Redesigning a minibinder for a COQ10 START domain protein

The binder covers a mostly nonpolar surface formed by a helical stretch, the loop leading into it, and parts of a nearby loop and strand. This surface belongs to the target, a coenzyme Q-binding COQ10 START domain-containing protein from a Verrucomicrobiales bacterium.

Target sequence: MIHFEKTSVLSVCARKLYDWHLQPGALEALTPPSEPVRVLNESFVLEEHAELTLELSLGPFKLHWIAHHQNIVPERRFDDIQRKGPFKHWHHQHLFEPLSEETTRMRDVIACSLPGGAVADRLLGWAVRKKLRRLFDYRHKQLYDRFGHAKPAFVTNG

Starting binder, 65 residues: QGLQFFLPKDKIEEFEKYAKELLAENGWTLVEFNYDEKTGILKLSFIDDKGELIPYTIYVIDKNQ

This is the structural model for those sequences.
Amino acid sequence: MIHFEKTSVLSVCARKLYDWHLQPGALEALTPPSEPVRVLNESFVLEEHAELTLELSLGPFKLHWIAHHQNIVPERRFDDIQRKGPFKHWHHQHLFEPLSEETTRMRDVIACSLPGGAVADRLLGWAVRKKLRRLFDYRHKQLYDRFGHAKPAFVTNG
Amino acid sequence: QGLQFFLPKDKIEEFEKYAKELLAENGWTLVEFNYDEKTGILKLSFIDDKGELIPYTIYVIDKNQ
């Protein structure tokens, strides 16, 4: 199993941050232009067991990814599991923890496995993590550019 | 149809050695490890312990940074 996580603290309340992720075009805005994604659903409402169908461009080829949504707690959490796509297993947790009325800790937590299971994970896990780092560094930067960094009042180092 | 992965060109030999050793340790068969310099594509496939062929496509890049 391959594990990945990125955490950011944003100057926005959890409700607004959560609701923004649900807007049409949000996923496209959070995805690097070099790896475009297109939502194929004519309309989508986030609810338990709702499926989002994505088209990913891989050079001249197109790939369909179907994300099954679960564990929805409004303004706090939603999860997606790969129903169809290139992984053997994929589970992405979107977590929105209010730190104050104006500040949210946002976490993207991923557990995935490749076709070939633990052997393939050992062989190619480094490449998967590098790709996830690039994608989520971009995503979190877009969110910082939109909502601003939250600065801890008393912490000056990591 | 699979995930896109990127590998520095100067790491191909090291990666091939690692793949052969890891697959052999687990009793799996390396079927293909072919780099086509014209396309920049490395094809990697192996047979797992259930006899299934598992193909991967890796894009080779000149950047080593």

None of these binders has been made or tested, and every structure and binding effect is a prediction. Each mutant is built on the best design so far, the working design, and compared with it.

The binder's Leu3, in a loop, rests on the target's Pro86 and Phe87. What is the predicted consequence of L3V? Reduced binding. Valine reaches the same residues, but being shorter it probably covers them less well. Leu3 stays.

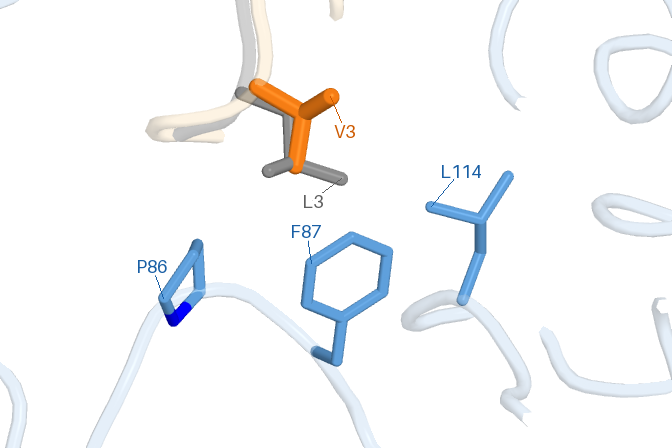
L3V near the target's Pro86, Phe87 and Leu114, with the old side chain gray, the new one orange and target residues blue. The close-ups each come from a single predicted structure, whose polar contacts are dashed; only those that persist from model to model count as bonds in the text.

The binder's Phe6, on the first strand, only grazes the target's Trp126 and Arg134. How does F6M look together with L3A? Poor: predicted binding deteriorates. Met6 is as peripheral as Phe6, while Ala3 lets go of Pro86 and Phe87. That loss is a plausible cause, though the replacements are not separated. Neither is kept.

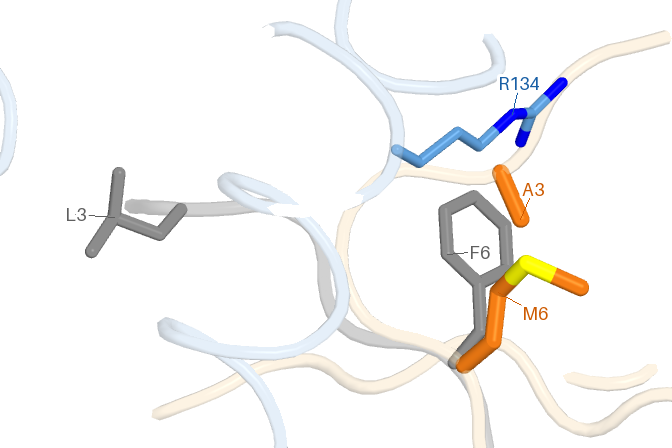
L3A and F6M with the target's Arg134, the old binder laid onto the new pose.

The binder's Ile58, on the fourth strand, just brushes the target's Leu124. Would binding be better or worse after I58K? Far worse, by prediction, and the mutant has no reliable placement on the target. So light a contact hardly explains this. Lysine may put a charge in nonpolar surroundings or unsettle the binder's fold. Ile58 remains.

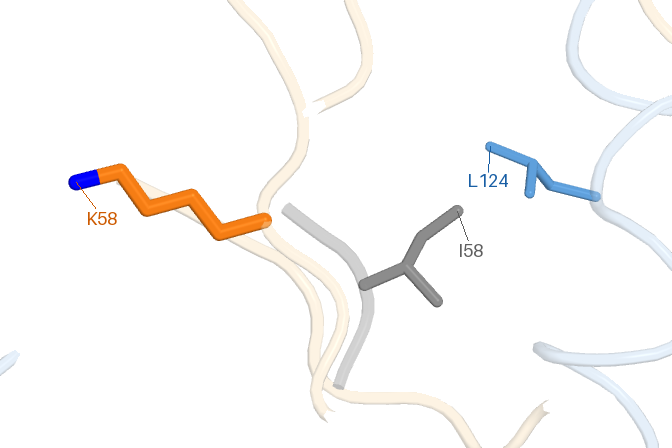
I58K laid onto the earlier design's pose, near the target's Leu124.

On the binder's helix, Tyr18 lies against the target's Leu123 and hydrogen-bonds to the backbone of Arg122, while Asn26 touches Val119. Assuming Y18R and N26D are introduced, is binding predicted to drop? No, it is predicted to rise. Arg18 keeps the Leu123 contact without the hydrogen bond, and Asp26 keeps Val119 and forms a salt bridge with Arg122. The binder's Leu23, Phe46 and Tyr56 gain contacts with Val119, Gly116 and Ala120 respectively, although Leu22 loses Val119. A closer overall fit may be responsible, but neither replacement can be credited alone. Both enter the working design.

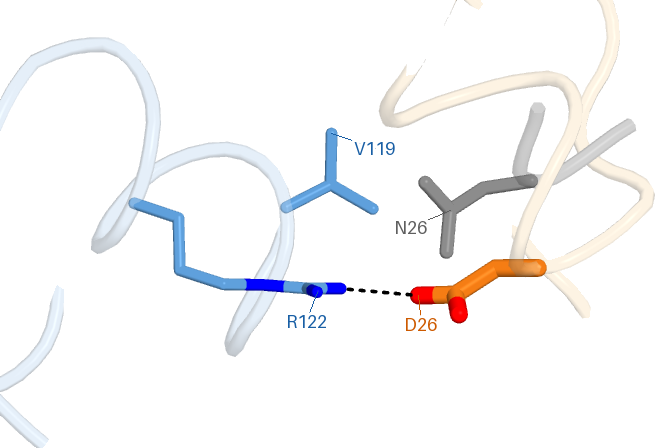
N26D beside the target's Val119 and Arg122.

On the same helix, Glu13 makes no lasting contact with the target, and Leu23 leans on its Val119. Which direction does predicted affinity move with E13P and L23I? Upward. Pro13 is also out of contact and Ile23 only skims Val119, so the contacts do not explain the gain. Both replacements are carried forward.

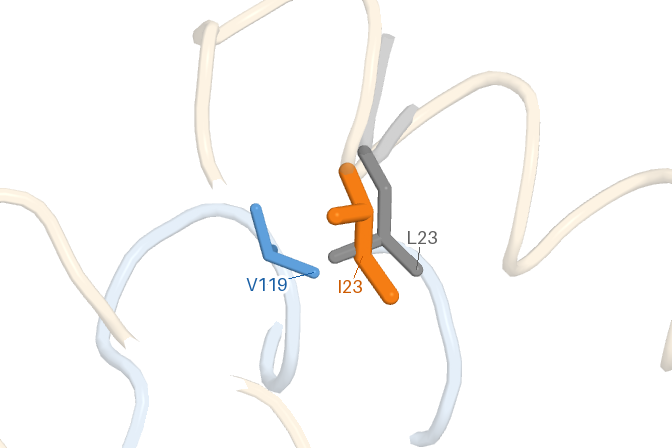
L23I next to the target's Val119.

The binder's helical Glu25 forms a salt bridge with the target's Arg122. Which direction does computed binding move with E25W? Sharply downward. Tryptophan makes only glancing contact with Arg122. The salt bridge is gone, but the likelier trouble is a bulky ring at a polar edge of the interface. Glu25 is retained.

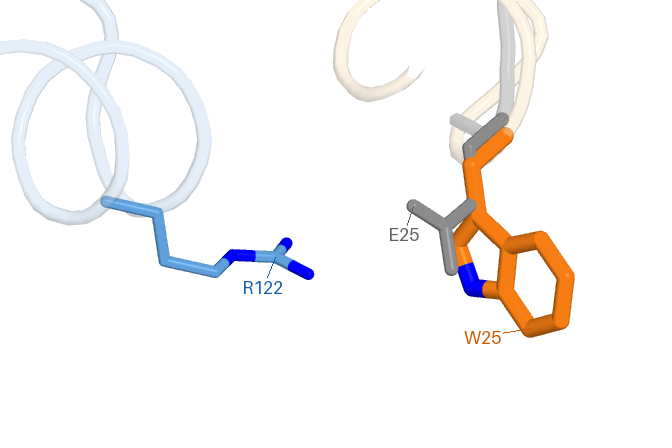
E25W beside the target's Arg122.

The binder's Phe5, on the first strand, nestles among the target's Leu114, Leu124, Ala127 and Val128. What is the predicted consequence of F5Y? Greatly reduced binding. Tyrosine holds on to Leu124 alone. This nonpolar pocket probably offers neither room nor a hydrogen-bond partner for the added hydroxyl. Phe5 stays.

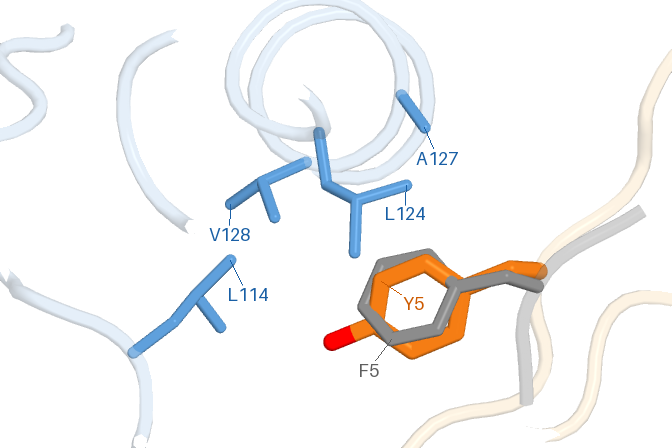
F5Y among the target's Leu114, Leu124, Ala127 and Val128.

In the working design, the binder's Asp26 now touches the target's Val119 without bridging to Arg122. How does D26N, a return to the starting residue, look? Promising: predicted binding improves. Asn26 only brushes Ala118 and Val119, but the binder's Leu22 and Ile23 settle onto Val119, and its Trp28 onto Ala118. A neutral amide may suit this nonpolar spot better than an unpaired charge. Asn26 joins the working design.

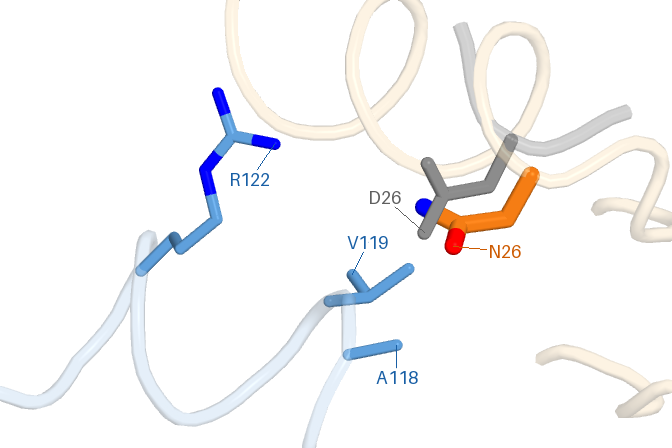
D26N near the target's Ala118, Val119 and Arg122.

The binder's Leu22, on the helix, fits against the target's Val119, Arg122 and Leu123, and Ile54, on the fourth strand, covers Pro115 and Gly116. Would binding be better or worse after L22F with I54V? Much worse in the prediction, which yields no dependable bound arrangement. Phenylalanine might crowd the target's helix, or valine might leave a gap over its loop; this mutant cannot tell us which. Both are discarded.

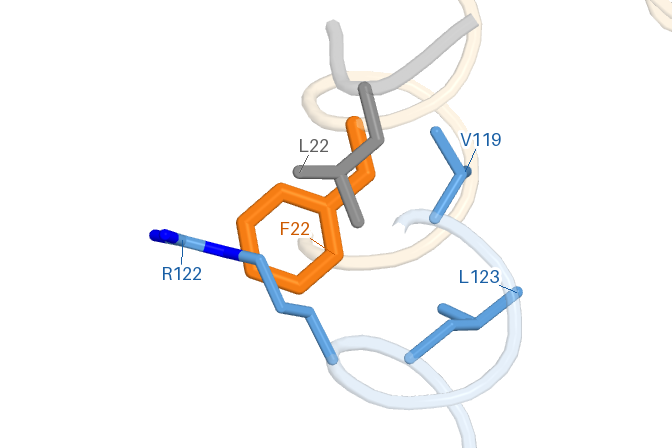
L22F with the target's Val119, Arg122 and Leu123.

The binder's Phe46, on the third strand, meets the target's Gly116 and Val119, next to Ile54 on Pro115 and Gly116. Assuming F46L and I54K are introduced, is binding predicted to drop? Yes, steeply, and where the binder sits becomes uncertain. Shrinking one side chain and charging the other plausibly spoils the nonpolar cover over this loop, though their shares are unknown. The working design is unchanged.

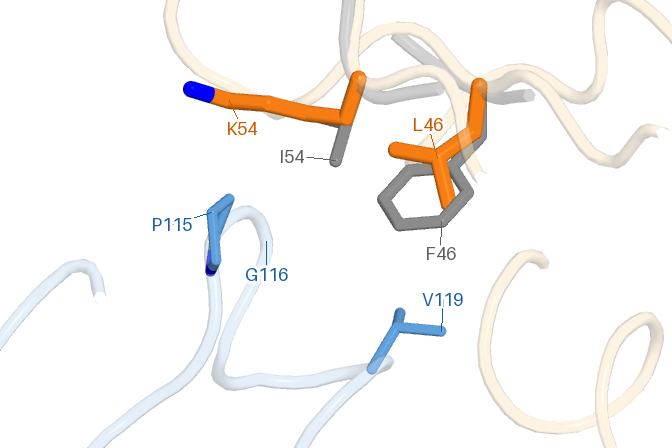
F46L and I54K laid onto the earlier design's pose, near the target's Pro115, Gly116 and Val119.

The binder's Phe5 still fills the pocket between the target's Leu114 and Val128. Which direction does predicted affinity move with F5L? Far downward. Leucine touches Leu124, Ala127 and Val128 but misses Leu114. The binder's Leu7 picks up Trp126, while Leu22 and Ile23 lose Val119 and Trp28 loses Ala118. Being nonpolar is apparently not enough here, as the ring's reach seems to seat the whole binder. Phe5 is kept.

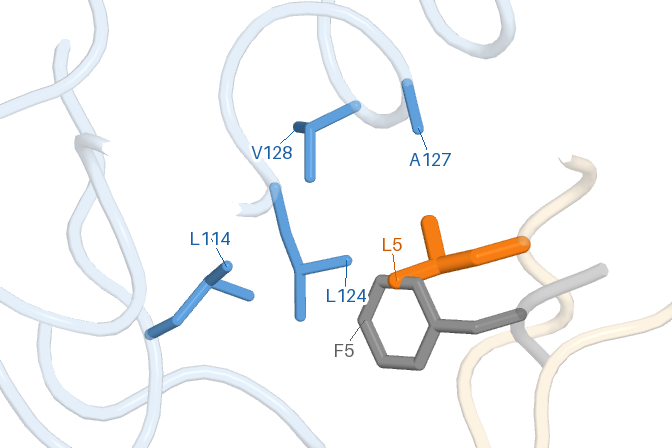
F5L among the target's Leu114, Leu124, Ala127 and Val128.

The binder's Asn26, late in the helix, lightly touches the target's Ala118 and Val119. Which direction does computed binding move with N26G? Strongly downward. Glycine makes no lasting contact, and the packing of Leu22 and Ile23 on Val119 and of Trp28 on Ala118 disappears. Its flexibility may loosen the part of the helix that positions these neighbors. Asn26 remains.

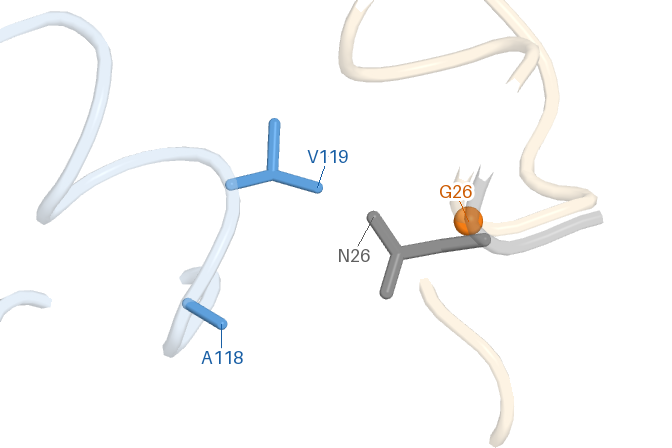
N26G near the target's Ala118 and Val119.

The binder's Phe15, on the helix, spans the target's Leu123 and Leu124. What is the predicted consequence of F15L? Much weaker binding. Leucine reaches only Leu123. As with F5L, Leu7 gains Trp126 while Leu22, Ile23 and Trp28 lose contacts around Ala118 and Val119. The smaller side chain probably lets the binder shift. Phe15 stays.

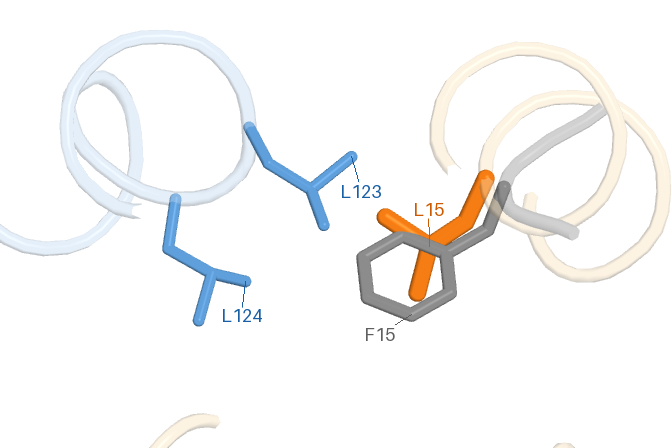
F15L beside the target's Leu123 and Leu124.

The binder's Glu25 is still paired with the target's Arg122. How does E25D look? Unremarkable, with predicted binding about the same. The shorter aspartate no longer holds contact with the target, which suggests that the salt bridge adds little. The working design keeps Glu25.

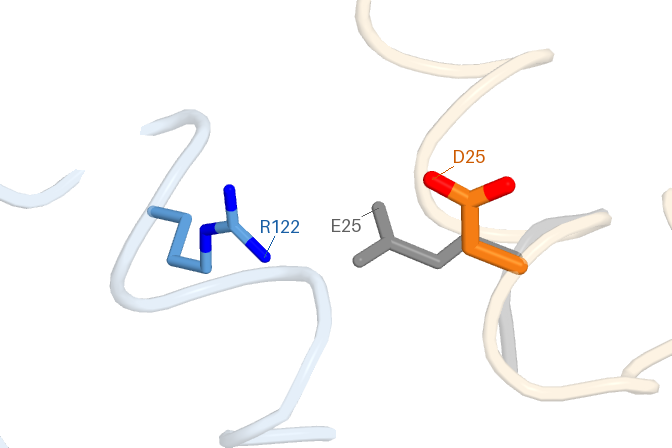
E25D near the target's Arg122.

The ring of the binder's Phe5 lies against the target's Leu114, Leu124, Ala127 and Val128. Would binding be better or worse after F5D? Far worse, as modelled. Aspartate merely grazes Ala127. Leu7 gains Trp126, but Leu3 comes off Pro86 and Phe87, and Ile23 off Val119. A small charged group probably leaves the pocket empty and is costly to bury. Phe5 is retained.

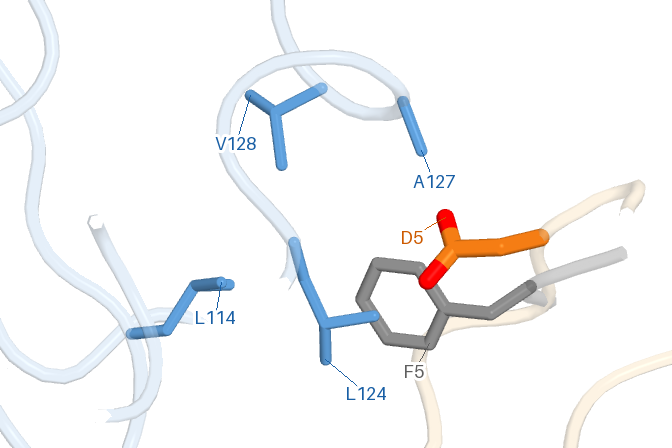
F5D with the target's Leu114, Leu124, Ala127 and Val128.

The binder's Glu25 offers a negative charge to the target's Arg122. Assuming E25Q is introduced, is binding predicted to drop? No, it should stay about level. Neutral glutamine touches Arg122 only lightly, again suggesting that the charge pair is dispensable and that bulk was tryptophan's problem. Glu25 stays.

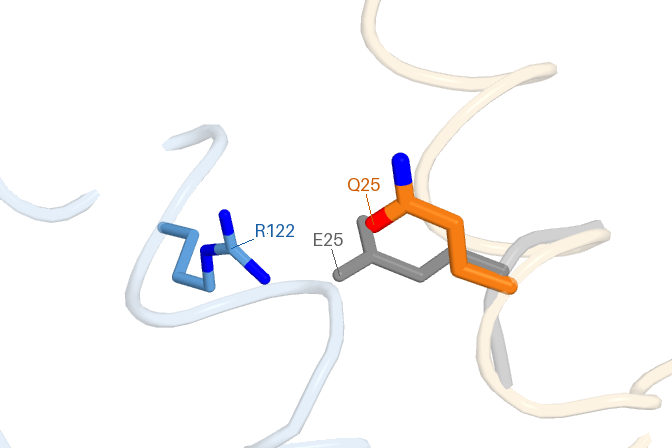
E25Q beside the target's Arg122.

The best design overall is the one reached with D26N. It differs from the start by E13P, Y18R and L23I, has a confidently modelled interface, and is predicted to bind far better.

Final sequence: QGLQFFLPKDKIPEFEKRAKELIAENGWTLVEFNYDEKTGILKLSFIDDKGELIPYTIYVIDKNQ

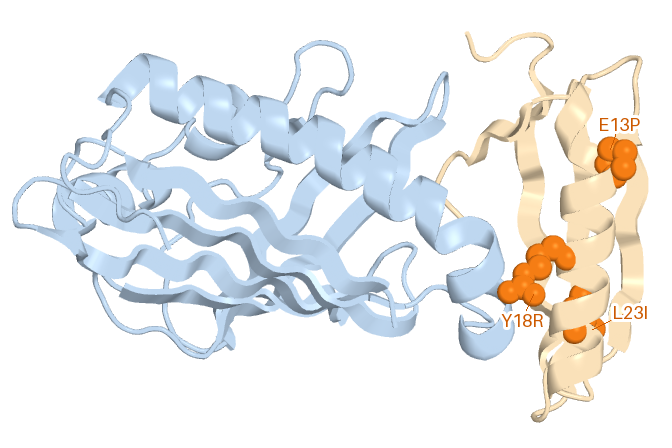
The whole final complex, with the target pale blue, the binder pale orange and side chains that differ from the start as orange spheres.

The predictions favor close nonpolar cover of the target from Leu114 to Val128. On the binder, that means phenylalanine at position 5 for the pocket, phenylalanine at 15 across Leu123 and Leu124, and leucine at 3 on Pro86 and Phe87. Leu22, Ile23, Trp28, Phe46 and Ile54 surround the stretch from Pro115 to Leu123, and Tyr56 hydrogen-bonds to the backbone of Pro115, though none of these was varied alone. Position 26 does best with neutral asparagine, and position 25 accepts glutamate, aspartate or glutamine.

The predictions disfavor smaller side chains at 3, 5 and 15, a hydroxyl or negative charge at 5, tryptophan at 25, glycine at 26 and lysine at 58, as well as the pairs L22F with I54V and F46L with I54K. Nonpolar fit appears to matter more on this surface than pairing a charge with the target's Arg122.